# An Antibody Fv against Topoisomerase I Damage Affected Protein 2, Mutation by Mutation

The target is Topoisomerase I damage affected protein 2 from Agaricomycotina, and the sequence shown may be one domain of it. The binder is an antibody Fv, a paired VH and VL. Every structure and every outcome here comes from computation; nothing has been measured in an assay.

Target sequence: MMSPTGLRSPSNPRSAAASPRPSFDSDLLRAYMKKLLQSTLQTATWPPARERDRVKAWMKEIGERVKERMLEIQPRGYKYIVMTQINENLGQGGRADMVCHWEDTDTVAQEMFANESIICICVAFAVRTI

Starting antibody, VH then VL: VH: EVQLVESGGGLVQPGGSLRLSCAASEFDIELFGMSWVRQAPGKGLEWVSVINTLGETYYADSVKGRFTISRDSSKNTLYLQMNSLRAEDTAVYYCARAKLRYIFEYWGQGTLVTVSS VL: DIQMTQPPSPLFASVGDRVTITCRASQSIRDELAWYQQKPGKAPKLLIYKASTLESGVPSRFSGSGSETEFTLTISSLQPDDFATYYCQQTYELPLTFGQGTKVEIK

Computed backbone of the complex, before any changes:
């Protein structure tokens, strides 16, 4: 079309003209989450008890980066919740699931990372606000 | 610790070209927004360009069409290709890492570009 | 474009003074304002973002306030390390713009 532009909706700093989309692109987020988890945790090992603040720091960093990416994807119109869990990998099994009552514009993205020493699950919720 | 090291500055004639580099360490450059900000000698800060984590690029009007921001993931390096340089482009050029889209949390020490005949 | 205005430099002060630097936006930017400190020959350093959130590692004598169009950076008790130039920046929309800077000099 006429404005090849580029015209992805968002051409200018003032986003109102770009008419907020009712849905959040969770595929775009999952790609980022996968790279982030690998980059952050690739060499991570479960720390000794006196160094456990390191796990807290990893969870905080992952959560902040995912949240900031979500704000880049949709800066307005959503509330975001990012949950990060890191466990020591002892070869144990586990399963988790989730049941939601939400609208078509609400979505969730989940990614997992594991190495020989740790398991990390990151879940990001995008909930449309009125 | 996060480090950003700019290079590629120097003396150039009006109409000439330069490519600035910003080598990033201790983080993956693709996971953060990155920006160029310049400061003419004795003057204030002026935003030049930004590339966000989506790969979208934006420019100040004064450089649009002449400057190109890019990054190379394999070298963990941000670039600024500057063409058709003018005297008013003379400045120290800083590389910065952004958070929350446009907040510049880490800065390099800058590289000087002088455009003079 | 959003213009950011800071008072003329320099602002003279003594160690121990309460220093207030203002910044005005030409239109509402909500709380999307950052403050930077710059010393001669050095890169800027982030102090405050989102108008009032202190960056990690920044001394608690620095604080920010304001919203919409009027913003203030306050140094509660000026220290020798605080003599520098301070810039505000709107982070609300492109093109990103800075104030012209306010230099705090020893009286």
């Amino acid at each position: 079309m006429m404005s090849p532009t580029g015209l992805r909706s968002p051409s200018n700093p003032r986003s109102a003209a770009a008419s907020p989309r009712p849905s959040f692109d969770s595929d775009l987020l999952r790609a980022y989450m996968k790279k982030l988890l690998q980059s952050t945790l690739q060499t991570a090992t479960w720390p000794p008890a006196r160094e456990r603040d390191r796990v807290k720091a990893w969870m905080k960093e992952i959560g902040e980066r995912v949240k900031e990416r979500m704000l880049e994807i949709q800066p307005r119109g959503y509330k975001y919740i990012v949950m990060t869990q890191i466990n020591e990998n002892l070869g144990q099994g586990g399963r988790a699931d989730m049941v939601c009552h939400w609208e078509d514009t609400d979505t969730v993205a989940q990614e997992m990372f594991a190495n020989e020493s740790i398991i990390c699950i990151c879940v990001a919720f995008a909930v449309r606000t009125i | 610790e996060v480090q950003l090291v700019e290079s590629g500055g120097g003396l150039v004639q009006p109409g000439g070209s330069l490519r600035l580099s910003c080598a990033a360490s201790e983080f993956d450059i693709e996971l953060f927004g990155m920006s160029w900000v310049r400061q003419a000698p004795g003057k204030g800060l002026e935003w030049v360009s930004v590339i966000n984590t989506l790969g979208e690029t934006y420019y100040a009007d004064s450089v649009k069409g002449r400057f190109t921001i890019s990054r190379d993931s394999s070298k963990n390096t941000l670039y600024l290709q500057m063409n058709s340089l003018r005297a008013e482009d003379t400045a120290v050029y800083y590389c910065a890492r952004a958070k929350l889209r446009y907040i510049f949390e880490y800065w390099g020490q800058g590289t000087l570009v002088t455009v003079s005949s | 474009d959003i213009q950011m205005t800071q008072p003329p430099s320099p602002l003279f002060a003594s160690v121990g003074d309460r220093v207030t630097i203002t910044c005005r936006a030409s239109q509402s930017i909500r709380d999307e304002l950052a403050w930077y400190q710059q010393k001669p020959g050095k890169a800027p350093k982030l102090l405050i973002y989102k108008a009032s959130t202190l960056e990690s590692g920044v001394p608690s004598r620095f604080s920010g306030s304001g919203s919409e169009t009027e913003f203030t950076l306050t140094i509660s008790s000026l220290q020798p390390d605080d003599f520098a130039t301070y810039y505000c920046q709107q982070t609300y929309e492109l093109p990103l713009t800075f104030g012209q800077g306010t230099k705090v000099e020893i009286k």

Binder residues carry the prefix H: (heavy chain) or L: (light chain), and residues without a prefix belong to the target. Numbers simply count along each chain, so they differ from standard antibody numbering.

## The site

The antibody faces two helical stretches of the target. One offers Y32, K35 and L36, a mix of aromatic, positive and greasy surface. The other is densely charged, with E68, R69 and E72 close together.

In the starting model, the heavy chain does most of the work. In CDR-H1, H:E30 forms a salt bridge with K35, H:L31 packs against Y32, K35 and L36 while its backbone hydrogen-bonds to Y32, and H:F32 lies against R65. In CDR-H2, H:N52 packs on E72, H:T53 hydrogen-bonds to R69 and E72, and H:L54 covers L28 and R69. In CDR-H3, H:L100 meets E68. Less comfortably, H:R101 and L:R30 both sit near R76, positive beside positive.

Each candidate below is built on the best design so far and compared with it.

## H:D28Y

The first candidate changes one CDR-H1 residue, H:D28Y. By the model it is far less likely to bind, so the starting design stays in place. H:D28 only grazes the target's S39, and with tyrosine there the model finds no placement it trusts. Tyrosine is much larger than aspartate and may crowd this edge of the interface, though the contacts alone don't settle it.

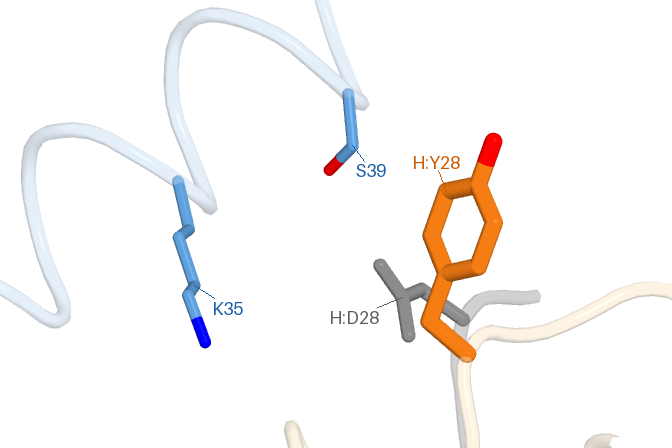
Close-up of H:D28Y near target residues K35 and S39, with the old side chain gray, the new one orange and the target blue. The close-ups each come from a single predicted structure, whose polar contacts are dashed; the text goes by what most predictions agree on, which may be fewer bonds.

## H:T53I

This candidate carries H:T53I, in CDR-H2. Predicted binding is reduced, and the mutation is dropped. H:T53 packs against Y32, R69 and E72, and both its backbone and its side chain hydrogen-bond to R69 and E72. Isoleucine has no hydroxyl, so it cannot make the side-chain hydrogen bonds, which is a likely reason for the loss. The model offers no reliable pose for the variant.

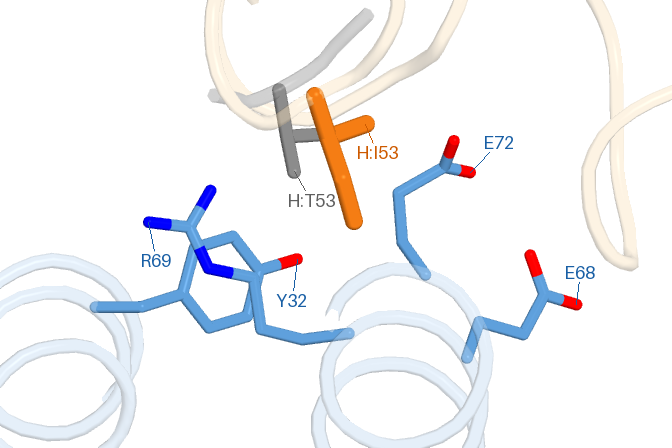
Close-up of H:T53I with target residues Y32, E68, R69 and E72.

## H:L31V + H:N52V

Two mutations arrive together here: H:L31V in CDR-H1 and H:N52V in CDR-H2. The pair is far less likely to bind, by the model, and neither is kept. H:L31 covers Y32, K35 and L36, while H:N52 rests on E72. Valine is smaller than leucine and may cover less of that first patch. Still, the two changes were not tried apart, so the damage can't be assigned to either one, and the variant's own contacts remain uncertain.

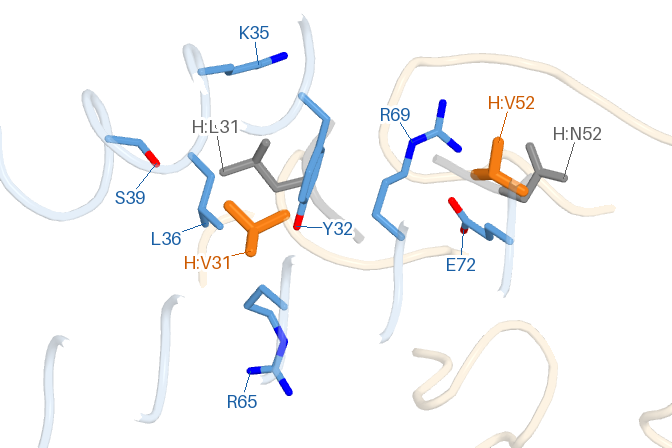
Close-up of H:L31V and H:N52V with target residues Y32, K35, L36, S39, R65, R69 and E72.

## H:T53S

Position 53 returns with a gentler change, H:T53S. Predicted binding is again reduced, and threonine stays. Serine keeps the hydroxyl but lacks threonine's methyl group. The result suggests that a hydroxyl alone is not enough beside Y32, R69 and E72, and that the small greasy part of threonine matters too. The model does not commit to a pose that would show which contact is lost.

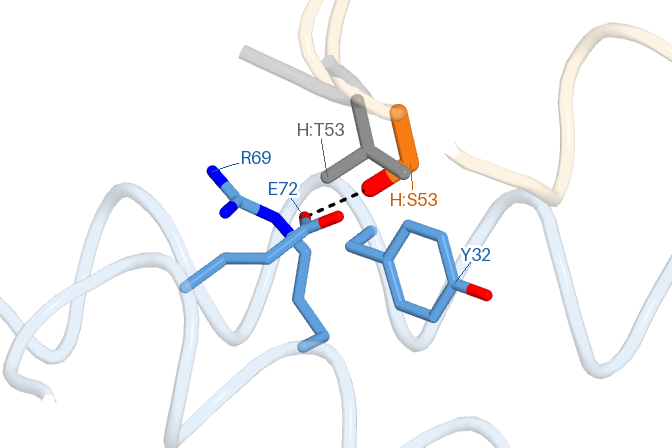
Close-up of H:T53S with target residues Y32, R69 and E72.

## H:T53G

The next candidate, H:T53G, strips the side chain away. It is less likely to bind, by the model, and the best design so far is unchanged. Glycine could in principle keep the backbone hydrogen bonds to R69 and E72, but it has nothing to replace threonine's side-chain hydrogen bonds or its packing. That loss is the probable cause, although no dependable pose confirms it.

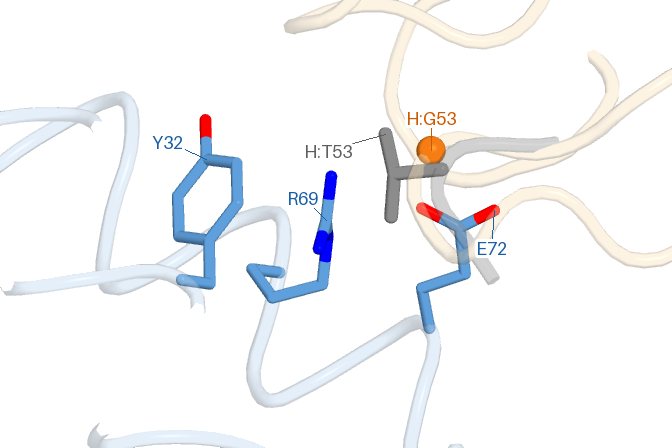
Close-up of H:T53G with target residues Y32, R69 and E72.

## H:T53S + L:Y92M

Here H:T53S is combined with a light-chain mutation, L:Y92M, in CDR-L3. Predicted binding falls a long way, and both are set aside. H:T53S alone gave a smaller drop against the same design, which hints that L:Y92M adds harm of its own. The contacts offer little explanation, since L:Y92 only skims the target's R76 and the variant's placement is unclear.

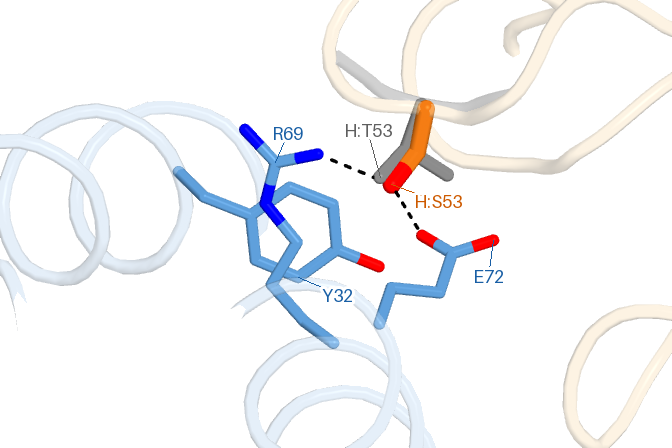
Close-up of the H:T53S part of this candidate with target residues Y32, R69 and E72.

## H:L31Y + H:K99T

This candidate joins H:L31Y in CDR-H1 to H:K99T in CDR-H3. It is far less likely to bind, by the model, and is not carried forward. H:L31 sits snugly on Y32, K35 and L36, whereas H:K99 has only a marginal touch on E68. Tyrosine is bulkier than leucine and may not fit the same space. That is only a suspicion, because H:K99T came along with it and no trustworthy pose emerges.

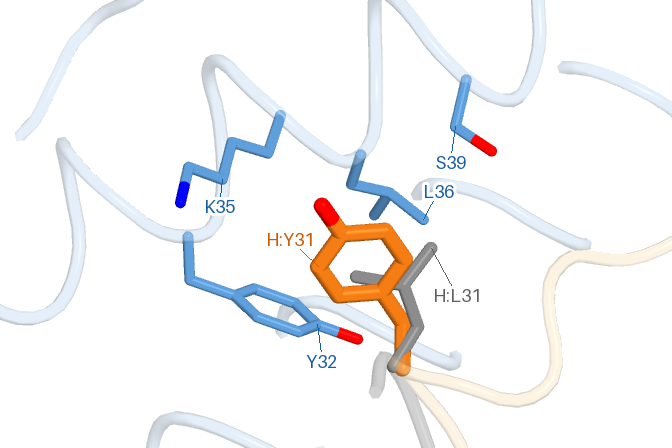
Close-up of the H:L31Y part of this candidate with target residues Y32, K35, L36 and S39.

## H:L31I + H:T53S

Two conservative swaps are paired next, H:L31I and H:T53S. Even so, predicted binding is greatly reduced, and the best design so far keeps leucine and threonine. The drop is larger than for H:T53S alone, so H:L31I probably contributes. Isoleucine is as greasy as leucine but branches differently, which may spoil the fit on Y32, K35 and L36. The model can't place the variant with confidence.

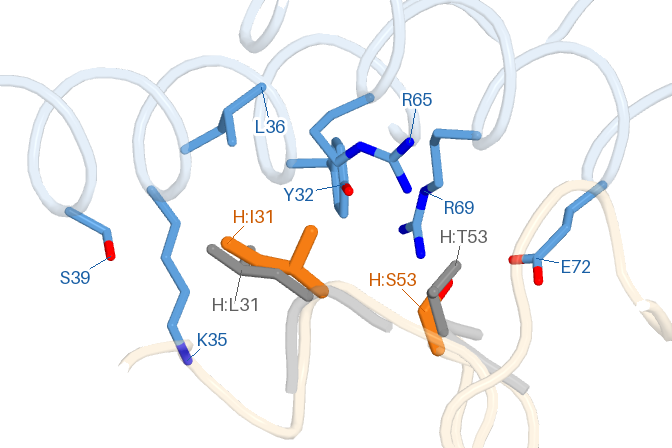
Close-up of H:L31I and H:T53S, laid onto the earlier design's pose, with target residues Y32, K35, L36, S39, R65, R69 and E72.

## H:L100F

A single CDR-H3 mutation follows, H:L100F. Predicted binding is improved, and this candidate becomes the best design so far. H:L100 packed on E68 and hydrogen-bonded to it through its backbone; H:F100 packs on E64 instead. Around it, H:L54 gains contact with I73, and the backbone of H:K99 now hydrogen-bonds to R65. H:R101 gives up its packing on E72, but H:R101 and L:R30 also no longer crowd R76. Easing that repulsion between positive charges may be part of the gain.

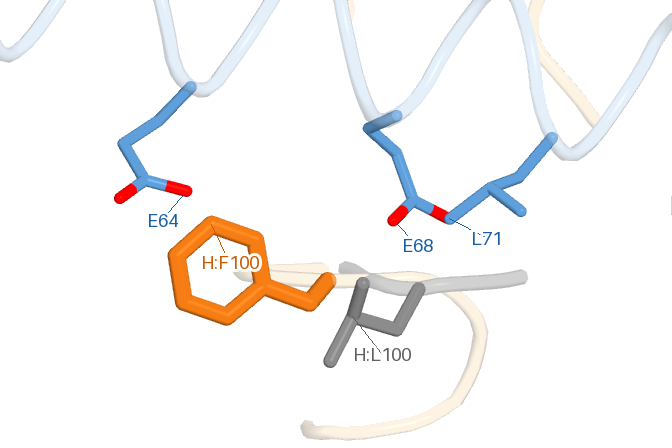
Close-up of H:L100F with target residues E64, E68 and L71.

## H:E30F + H:K99F

On the new background, this candidate places phenylalanine at two positions, H:E30F and H:K99F. It is far less likely to bind, by the model, and both are rejected. H:E30 holds a salt bridge with K35, which an uncharged phenylalanine cannot make, and that loss plausibly hurts. H:K99 reaches R65 through its backbone. With both positions altered and no firm pose, their shares can't be separated.

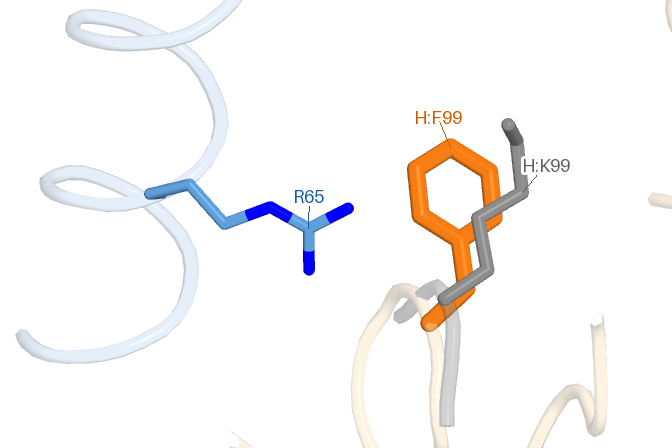
Close-up of the H:K99F part of this candidate, laid onto the earlier design's pose, with target residue R65.

## H:F32Y

The candidate H:F32Y adds one hydroxyl to a CDR-H1 ring. Predicted binding is about the same, so phenylalanine is retained. Both side chains pack on R65, and tyrosine also hydrogen-bonds to E61. The whole pose shifts as well, so the new bond may be offset by small changes elsewhere.

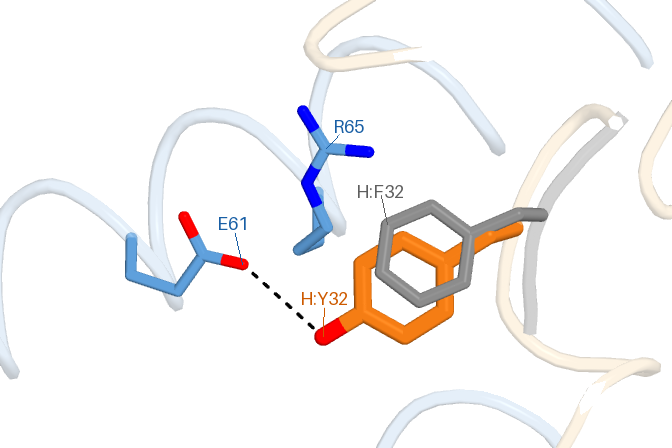
Close-up of H:F32Y with target residues E61 and R65.

## H:T53K + H:R101S

This candidate combines H:T53K in CDR-H2 with H:R101S in CDR-H3. Predicted binding drops sharply, and neither mutation is kept. In the best design so far, H:T53 packs on Y32 and E72 and hydrogen-bonds to R69 and E72, while H:R101 packs on E68 and hydrogen-bonds to it through its backbone. Lysine is long and positively charged, a doubtful match for a small side chain's place beside R69. The pairing leaves the blame open, and the pose is unresolved.

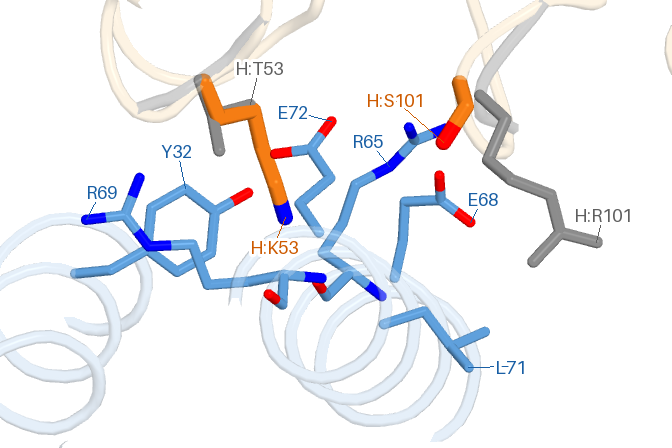
Close-up of H:T53K and H:R101S, laid onto the earlier design's pose, with target residues Y32, R65, E68, R69, L71 and E72.

## H:A98L

The candidate H:A98L enlarges a small residue in CDR-H3. It is more likely to bind, by the model, and becomes the best design so far. The contacts don't say why: alanine and leucine alike have only a faint touch on R65, and H:F100 even loses its packing on E64. Any benefit may lie within the antibody itself, which these contacts cannot show.

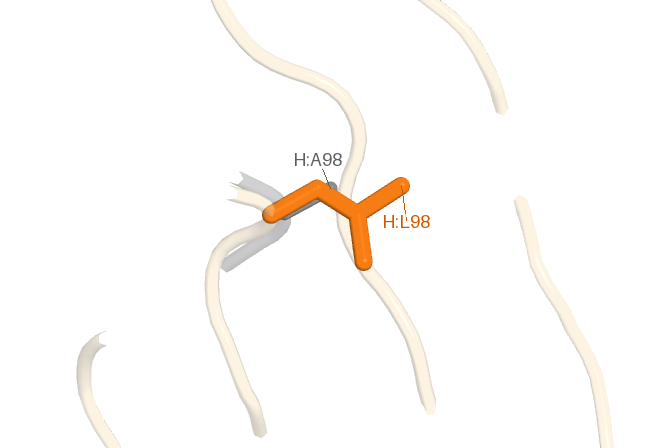
Close-up of H:A98L, where no target residue is close enough to be drawn.

## H:R101G + H:I103P

Two more CDR-H3 mutations come together, H:R101G and H:I103P. Predicted binding is improved, and both are carried forward. H:G101 keeps the backbone hydrogen bond to E68 that H:R101 made, which suggests the arginine side chain was not essential. Position 103 has no steady contact with the target before or after.

The pose also shifts. H:L98 gains a backbone hydrogen bond to R65 and H:F100 packs on E61, while H:F100 loses E68, H:L31 loses L36, and H:R97 comes near R65, like charge to like. The two mutations were not separated, so the gain belongs to the pair.

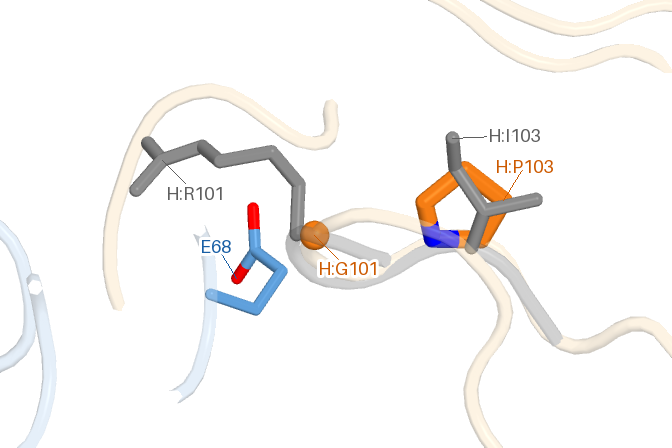
Close-up of H:R101G and H:I103P, with the old binder laid onto the new pose, and target residue E68.

## The best design

The overall best carries H:L100F, H:A98L, H:R101G and H:I103P, and the model ranks it far more likely to bind than the starting antibody.

Final antibody, VH then VL: VH: EVQLVESGGGLVQPGGSLRLSCAASEFDIELFGMSWVRQAPGKGLEWVSVINTLGETYYADSVKGRFTISRDSSKNTLYLQMNSLRAEDTAVYYCARLKFGYPFEYWGQGTLVTVSS VL: DIQMTQPPSPLFASVGDRVTITCRASQSIRDELAWYQQKPGKAPKLLIYKASTLESGVPSRFSGSGSETEFTLTISSLQPDDFATYYCQQTYELPLTFGQGTKVEIK

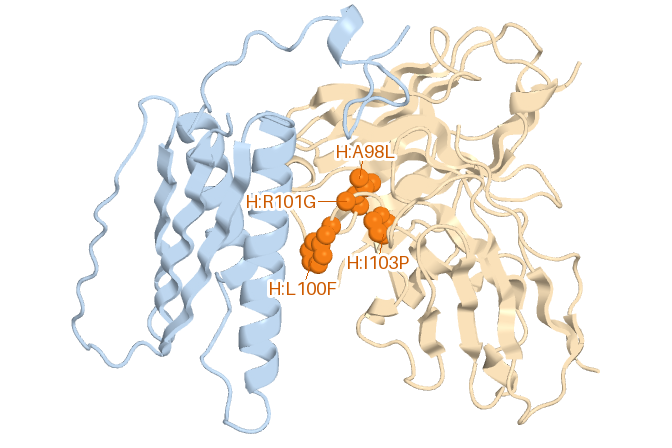
The whole final complex, target pale blue and binder pale orange, with the side chains that differ from the start shown as orange spheres.

## What this target wants from a binder

The predictions favor threonine at H:53, beside Y32, R69 and E72. Serine, glycine and isoleucine each did worse alone, so the position seems to want a small side chain with both a hydroxyl and a methyl group. Lysine fared badly too, though only in company.

At H:31, leucine against Y32 and K35 is the safest choice. Valine, tyrosine and isoleucine all appeared in poor candidates, but always with a second mutation. Keeping a negative charge at H:30 to pair with K35 is sensible on the same cautious terms, and H:D28 is best not replaced by tyrosine. At H:32, an aromatic ring on R65 suits the site, with or without a hydroxyl.

In CDR-H3, the predictions favor phenylalanine at H:100, which in the final model packs among K60, E61, E64 and R65. Nearby, backbone hydrogen bonds from H:98 and H:99 to R65 and from H:101 to E68 do much of the work, so loop shape may count as much as side chains. Leucine at H:98 helps for reasons the contacts leave open, and glycine at H:101 with proline at H:103 is supported only as a pair.

The target's charges call for care. Negative partners suit its lysines and arginines, as H:E30 does with K35 and H:E105 with R65 in the final model, while positive side chains near R65 or R76 are better avoided.